Design review of a minibinder for 6,7-dimethyl-8-ribityllumazine synthase

The target is bacterial 6,7-dimethyl-8-ribityllumazine synthase.

Target sequence: MKFGIIVSRFNNFVTEKLLESALDGLKSHGGEENNIDIVHVPGAFEIPLLAGKMAGSGRYDALICLGAVIRGETPHFDYIAAEVSRGIADAMSQHRIPIAFGVLTTNNVEQAMERAGLKSENKGFEAALTAIEMVNVNREIP

Starting binder sequence: SGPGMTPEERAADEARYKAAVREFQELQQTHPHLTREELIRQIEEVERMIRGIKNAERRRSFLEILEIFAKDALAQQ

Co-folded model of the target and the binder:
Amino acid sequence: MKFGIIVSRFNNFVTEKLLESALDGLKSHGGEENNIDIVHVPGAFEIPLLAGKMAGSGRYDALICLGAVIRGETPHFDYIAAEVSRGIADAMSQHRIPIAFGVLTTNNVEQAMERAGLKSENKGFEAALTAIEMVNVNREIP
Amino acid sequence: SGPGMTPEERAADEARYKAAVREFQELQQTHPHLTREELIRQIEEVERMIRGIKNAERRRSFLEILEIFAKDALAQQ
């Protein structure tokens, strides 16, 4: 299985924890390091562009998007959160490739830290497991 | 988990955690306007608060988060 991970740098104290957990999830379920590409983007708003490009490349069995949008960082929180979610969904539908959604949208830093704090409850770990499951489900459909 | 805390001990530890979170949130928002020396002092203050948290898993995770923040914030000075 080949995976592409897109991770935003903004709020890196959260997103680096998400990335670490996603890599743990892939590697503990048979993922090999040389089959995992990691791309960093400045912020969550840039994720859909790279998701579309990577999904259309034919190089990956699934993508994993990791980011954090915390209310209060911008007056346009609801818009950014919605556009990131919609753009990722559009890329997945257009290219018929699983794209796991590991972008946190929280009301405050505490919620973000909690969602990124424990491996088994970490959104990044969950996204990695979802990506693996969707590759397998997708391969089973003729 | 280790030996159980009393309800009073858990409430006090939750208060320590909440206070540390508030200080970290303020630091995260204000750090671009601090001198390097001010930034280091604020990071050290938040670290001291985190180290007072009794819940070991919460303390460890918060220290890791602070380290990531500090490395990035200091590199931008």
């Amino acid at each position: 299985m080949k995976f592409g991970i897109i991770v935003s740098r903004f709020n890196n104290f959260v997103t680096e924890k998400l990335l670490e957990s996603a890599l743990d999830g892939l590697k503990s379920h048979g993922g090999e390091e040389n089959n995992i590409d990691i791309v960093h983007v400045p912020g969550a708003f840039e994720i859909p562009l790279l998701a579309g490009k990577m999904a259309g490349s034919g190089r990956y069995d699934a993508l994993i998007c990791l980011g954090a949008v915390i209310r209060g960082e911008t007056p346009h929180f609801d818009y950014i959160a919605a556009e990131v979610s919609r753009g990722i969904a559009d890329a997945m539908s257009q290219h018929r490739i699983p794209i796991a959604f590991g972008v946190l949208t929280t009301n405050n830093v505490e919620q973000a830290m909690e969602r990124a704090g424990l491996k088994s409850e970490n959104k990044g770990f969950e996204a990695a497991l979802t990506a693996i499951e969707m590759v397998n489900v997708n391969r089973e459909i003729p | 988990s280790g030996p159980g805390m009393t309800p009073e001990e858990r409430a006090a530890d939750e208060a320590r955690y909440k206070a540390a979170v508030r200080e970290f949130q303020e630091l995260q928002q204000t750090h671009p306007h601090l001198t390097r020396e001010e930034l280091i002092r604020q990071i050290e203050e938040v670290e001291r608060m985190i180290r007072g948290i009794k819940n070991a898993e919460r303390r460890r995770s918060f220290l890791e988060i602070l380290e990531i923040f500090a490395k990035d914030a200091l590199a931008q000075q």

All structures and binding outcomes here are computed predictions, not laboratory measurements.

The first candidate is Q25D, and its engagement with the target likely remains steady. Q25, on the binder's helix 1, rests against target V109, and the shorter, negatively charged aspartate does the same. This contact seems not to require glutamine's length or amide group. The starting design remains the parent sequence.

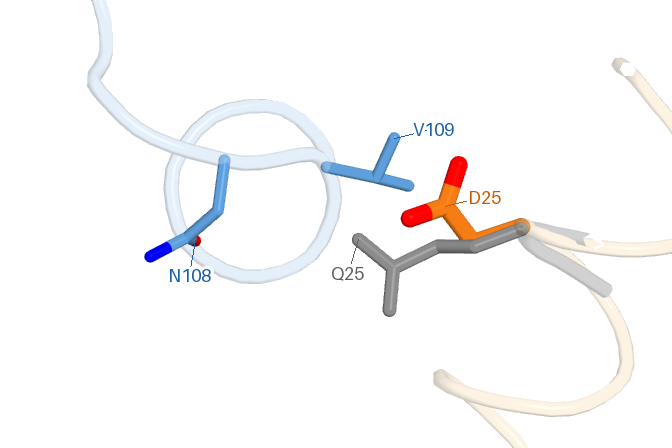
Q25D beside target N108 and V109, with the old side chain in gray, the new one in orange and target residues in blue. Only one of the repeated predictions is pictured each time, with dashes for its possible hydrogen bonds; the text follows the consensus of the predictions, so the two can differ.

Y17W+V21H is predicted to be strongly detrimental to binding. In the parent sequence, both helix 1 residues lie against target E110, whereas the candidate cannot be placed reliably on the target. The larger tryptophan or the bulkier, more polar histidine may fit poorly there, but their effects cannot be separated. Neither is kept.

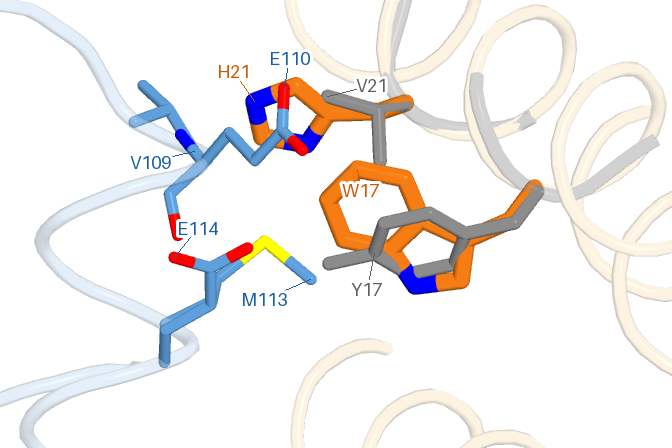
Y17W+V21H overlaid on the parent's pose, with target V109, E110, M113 and E114.

For the I65M variant, the predicted binding affinity improves. I65, on the binder's helix 3, touches target F13 and M113. Methionine keeps those contacts and also reaches target K17 and A116, suggesting that a longer, flexible, unbranched side chain fills this largely hydrophobic site more completely. I65M enters the parent sequence.

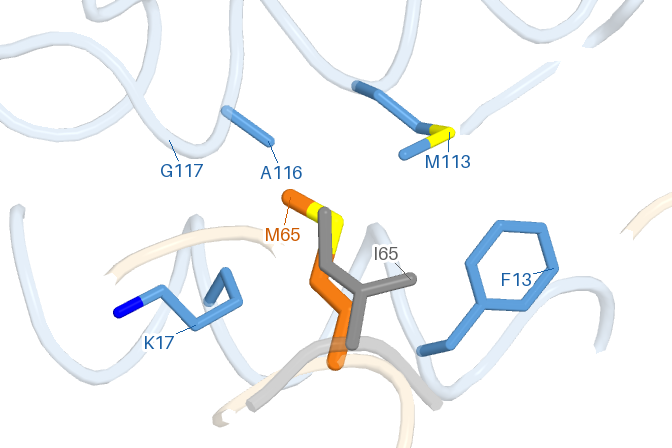
I65M with target F13, K17, M113, A116 and G117.

With V21T+F24Y+S61N+M65V, engagement with the target likely fades sharply. In the parent sequence, V21 meets target E110, F24 meets target F13 and M113, and S61 only grazes target K17 and G117. No dependable bound arrangement emerges for the candidate. Valine probably cannot reach as far as M65, and the other mutations add polar groups or bulk, so several causes are plausible. The set is dropped.

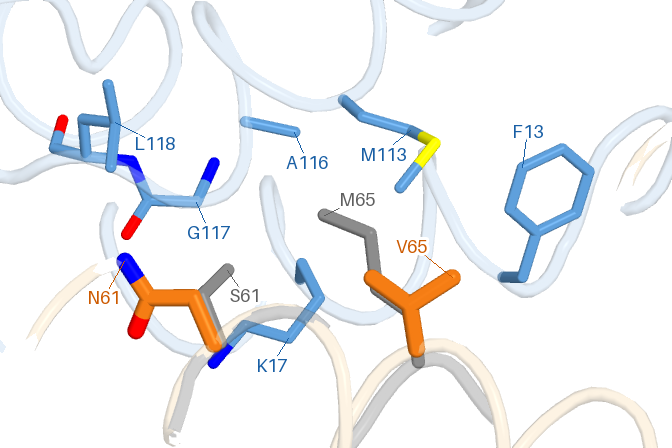
M65V and S61N overlaid on the parent's pose, with target F13, K17, M113, A116, G117 and L118.

F24Y+E64D is expected to be detrimental to binding. Binder Y24 still touches target F13 but loses the contact phenylalanine makes with target M113, perhaps because the added hydroxyl suits this nonpolar patch poorly. Binder D64 keeps the salt bridge to target K17, now also lies against it, and is no longer close to the negative target E20. That makes F24Y the likelier cause, though it is not tested alone. The parent sequence stands.

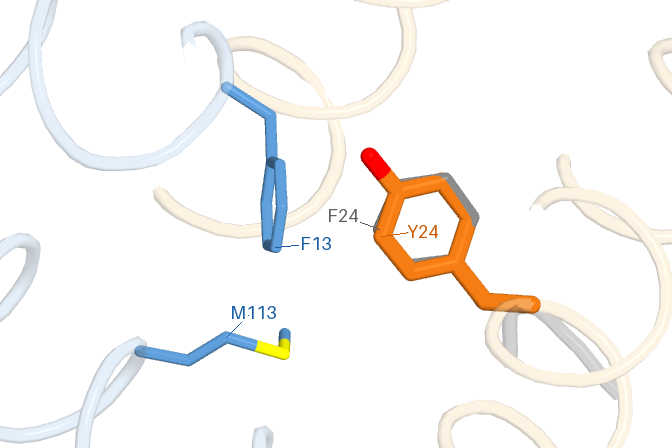
F24Y with target F13 and M113.

For K18E+Q28E, the modelled affinity declines steeply. Binder K18 only brushes target E110 in the parent sequence, and binder Q28 sits against target F13. The candidate has no trustworthy placement, but in the parent's arrangement it would put one carboxylate near another and a second against an aromatic ring. Either could be costly, and neither mutation is retained.

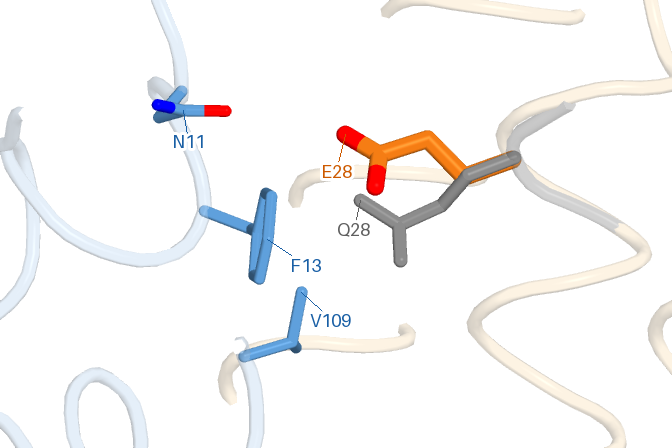
Q28E overlaid on the parent's pose, with target N11, F13 and V109.

The K18E+V21A+E57S+F62E variant's engagement likely falls a long way. In the parent sequence, V21 contacts target E110 with K18 nearby, E57 leans on target L118, and F62 covers target M113. The candidate's position on the target is uncertain. Replacing an aromatic ring with a charge beside methionine is an obvious suspect, but the shorter side chains at 21 and 57 and the charge reversal at 18 could also contribute. All four are discarded.

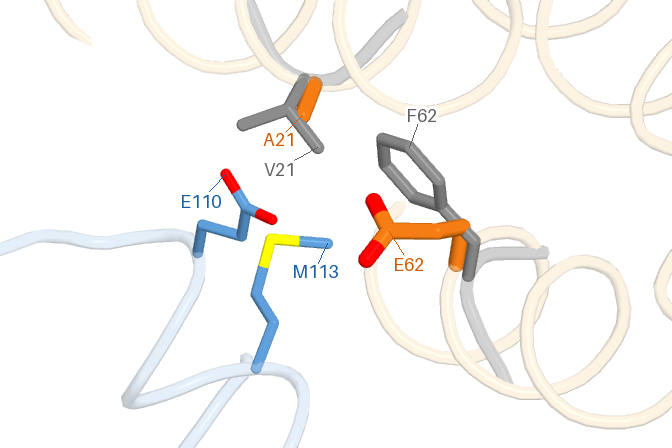
V21A and F62E overlaid on the parent's pose, with target E110 and M113.

F24V+Q25L+I68E+D72E is computed to be highly detrimental to binding. Binder I68 normally nestles among target N12, F13, E16 and K17, where glutamate would replace hydrophobic surface with a charge close to that of E16. F24V shrinks the side chain facing target F13 and M113, while Q25L and D72E alter a contact with target V109 and a glancing one with target N12. With no credible complex to inspect, the loss cannot be assigned to one mutation. The parent sequence is unchanged.

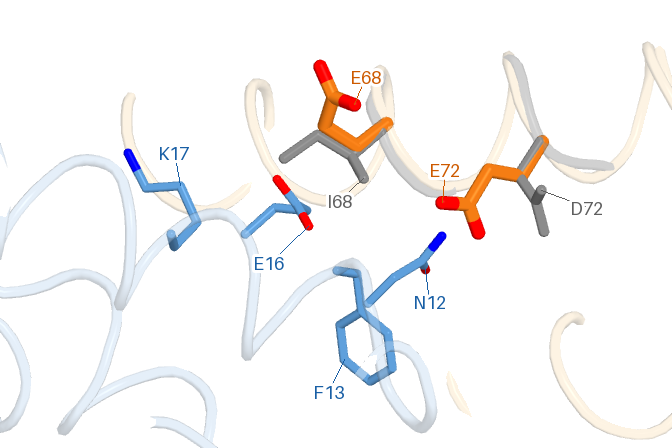
I68E and D72E overlaid on the parent's pose, with target N12, F13, E16 and K17.

For the G52Q+F69W variant, the computed affinity improves. F69, on the binder's helix 3, has no consistent target contact, but the larger tryptophan ring reaches target F13. Position 52, on helix 2, makes no lasting contact as either glycine or glutamine. Added aromatic packing is the natural explanation, although glutamine might also help by stabilizing its helix. Both mutations join I65M in the parent sequence.

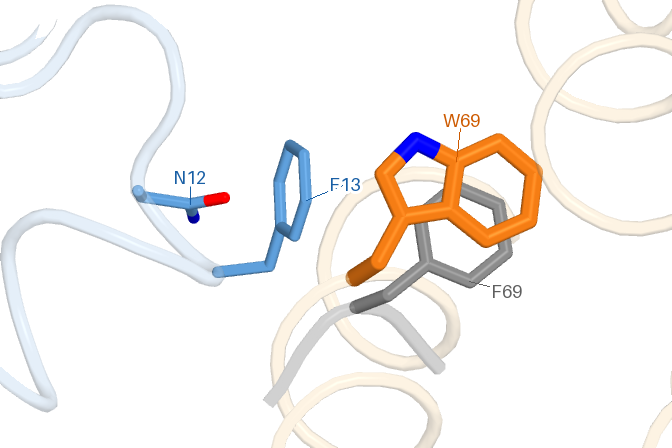
F69W with target N12 and F13.

With E57R+E64L, engagement likely weakens greatly. Binder E57 rests on target L118 in the parent sequence, and binder E64 forms a salt bridge with target K17 while lying near target E20. Leucine would remove any repulsion from E20 but also the bridge, and arginine brings bulk and the opposite charge to position 57. The candidate finds no convincing bound position and is set aside.

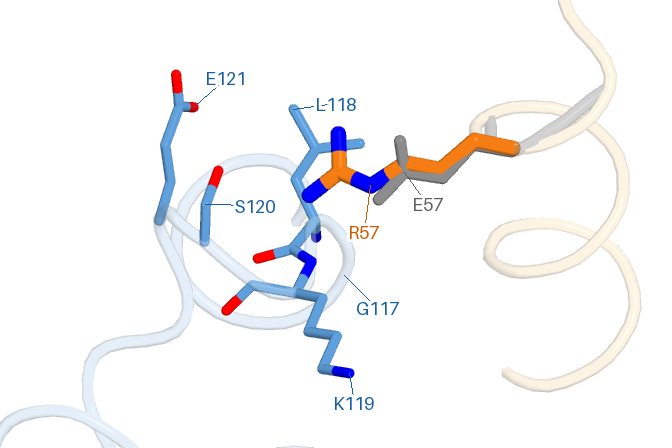
E57R overlaid on the parent's pose, with target G117, L118, K119, S120 and E121.

S61D is predicted to be neutral for binding. S61, on the binder's helix 3, sits against target G117, and aspartate keeps that contact while adding a salt bridge to target K17. The bridge may add little because K17 already pairs with binder E64 in the parent sequence, or because removing water from the new charge offsets the gain. Serine stays.

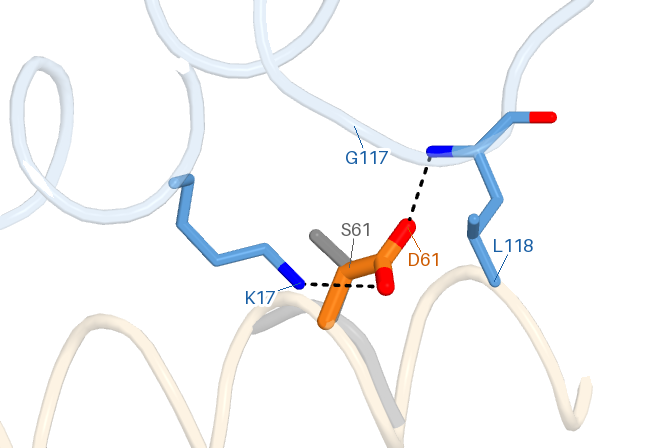
S61D with target K17, G117 and L118.

For M65F, the expected affinity declines sharply. Binder M65 fits among target F13, K17, M113 and A116, and with phenylalanine there the binder no longer docks reliably. Because this is a lone mutation, it shows that hydrophobic character is not enough at this position. The site probably accommodates a slender, flexible chain more easily than a broad, rigid ring. Methionine is retained.

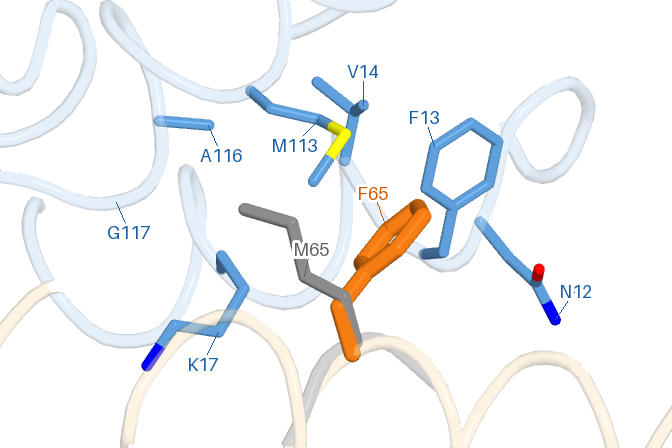
M65F overlaid on the parent's pose, with target N12, F13, V14, K17, M113, A116 and G117.

The V21L+E57D variant's engagement with the target likely fades. Binder L21 touches target E110 and M113, just as valine does in the current parent sequence, while the shorter D57 loses glutamate's contact with target L118. Lost reach at 57 is the visible difference, although leucine may also fit less comfortably at 21. The pair is not carried forward.

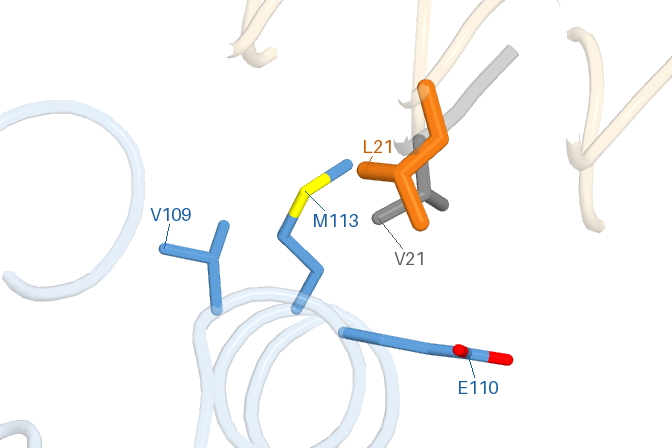
V21L with target V109, E110 and M113.

E14T+Q25E+E47R+I50V is modelled as beneficial to binding. E14T removes a negative binder charge near target E110, and binder E25 keeps glutamine's contact with target V109. Positions 47 and 50, on helix 2, have no persistent target contact before or after. Elsewhere, a hydrogen bond from binder Y17 to target E114 is lost. Relief of charge repulsion may outweigh that loss, but no mutation is isolated. All four enter the parent sequence.

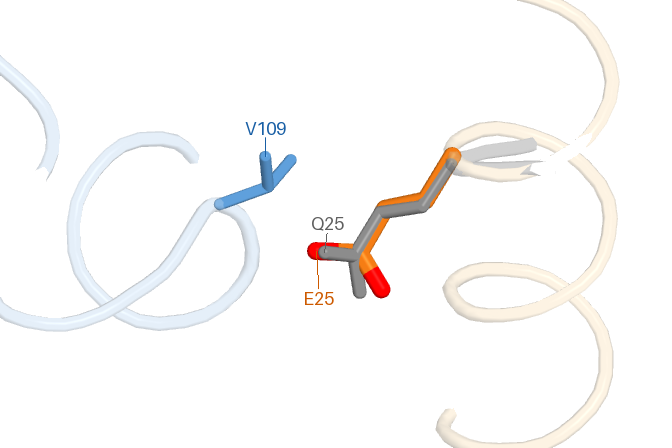
Q25E with target V109.

For K18H+E64Q, the predicted affinity drops severely. In the parent sequence, K18 now forms a salt bridge with target E110, and E64 forms one with target K17. Histidine is mostly uncharged and glutamine is neutral, so both pairings would probably be lost, which may explain why the candidate has no well-defined place on the target. The charged residues stay.

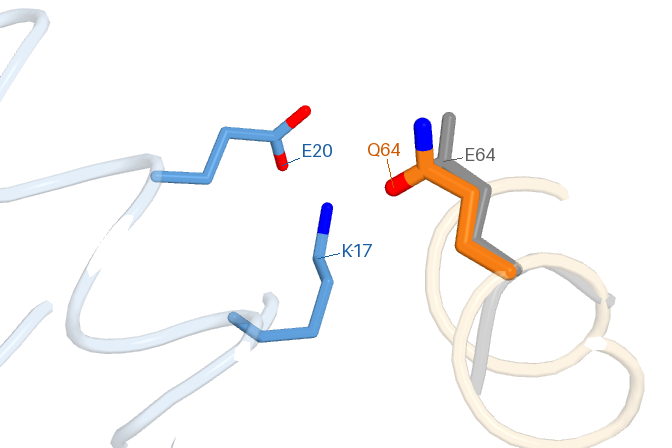
E64Q overlaid on the parent's pose, with target K17 and E20.

With Y17K+E23Q+H31A+M65Q, engagement likely diminishes greatly. Binder Y17 lies against target E110 in the parent sequence, while binder E23 and H31 make no regular contact. Glutamine at 65 has roughly methionine's length but would bring a polar amide among target F13, M113 and A116. That mismatch or the loss of the tyrosine ring could be responsible, though the candidate's complex is too uncertain to tell. The set is dropped.

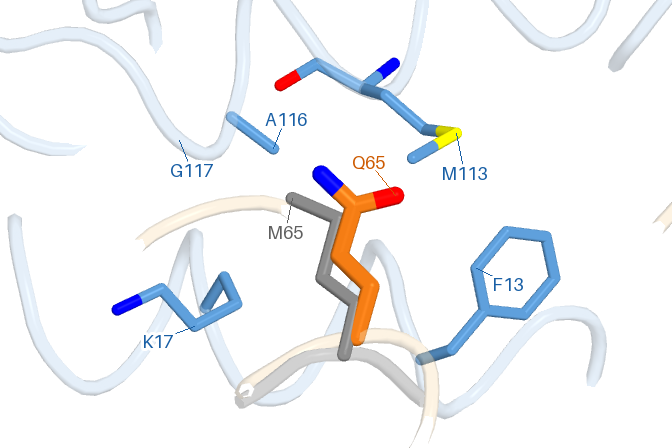
M65Q overlaid on the parent's pose, with target F13, K17, M113, A116 and G117.

E23Q+Q28L is predicted to benefit binding. On the binder's helix 1, Q28 touches target F13, and leucine keeps that contact while also meeting target V109. Position 23 has no sustained contact in either form. A nonpolar side chain between two hydrophobic target residues is the likely source of the gain, though E23Q cannot be excluded. Both mutations are kept.

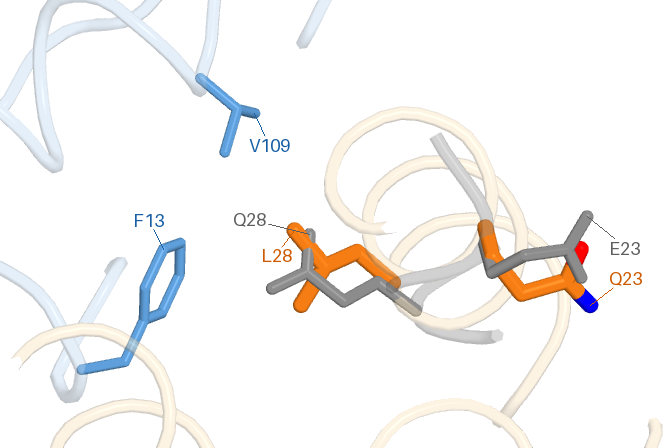
Q28L and E23Q with target F13 and V109.

This last candidate is the best overall and is predicted to bind far better than the starting design. It carries E14T+E23Q+Q25E+Q28L+E47R+I50V+G52Q+I65M+F69W, and its interface is modelled with confidence.

Final binder sequence: SGPGMTPEERAADTARYKAAVRQFEELLQTHPHLTREELIRQIEEVRRMVRQIKNAERRRSFLEMLEIWAKDALAQQ

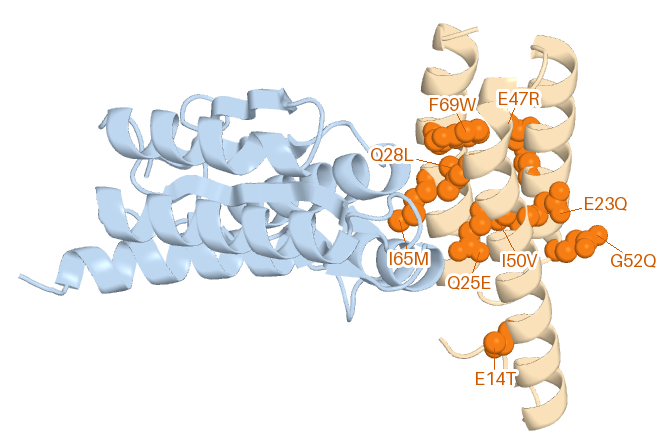
The final complex, with the target in pale blue, the binder in pale orange and side chains that differ from the start as orange spheres.

The predictions favor a binder whose helices 1 and 3 cover the hydrophobic patch formed by target F13, V109 and M113. Binder F24, L28, M65, I68 and W69 gather around target F13, and binder F62 lies on target M113. The evidence is cleanest at position 65, where flexible methionine does better than isoleucine and far better than phenylalanine. Combined mutations suggest, less firmly, phenylalanine at 24 and 62, aliphatic side chains at 28 and 68, and a large aromatic ring at 69.

Around that core, the predictions favor complementary charge and sufficient reach. In the final model, binder K18 pairs with target E110, binder E64 with target K17, and binder R58, which is never varied, with target E114. Binder Y17 and V21 rest on target E110, and an uncharged residue at binder position 14 may spare repulsion there. Binder E57 reaches target L118 and hydrogen bonds to the backbone of target K119. Binder E25 hydrogen bonds to the backbone of target V109, although glutamine and aspartate also appear acceptable at 25.

The changes to avoid, judging mostly from combined mutations, are polar or charged groups in the hydrophobic core, a short or ring-shaped side chain at 65, replacement of Y17 or V21, shortening of E57, and loss of the charges at 18 and 64. An extra salt bridge does not by itself improve predicted binding, as S61D shows.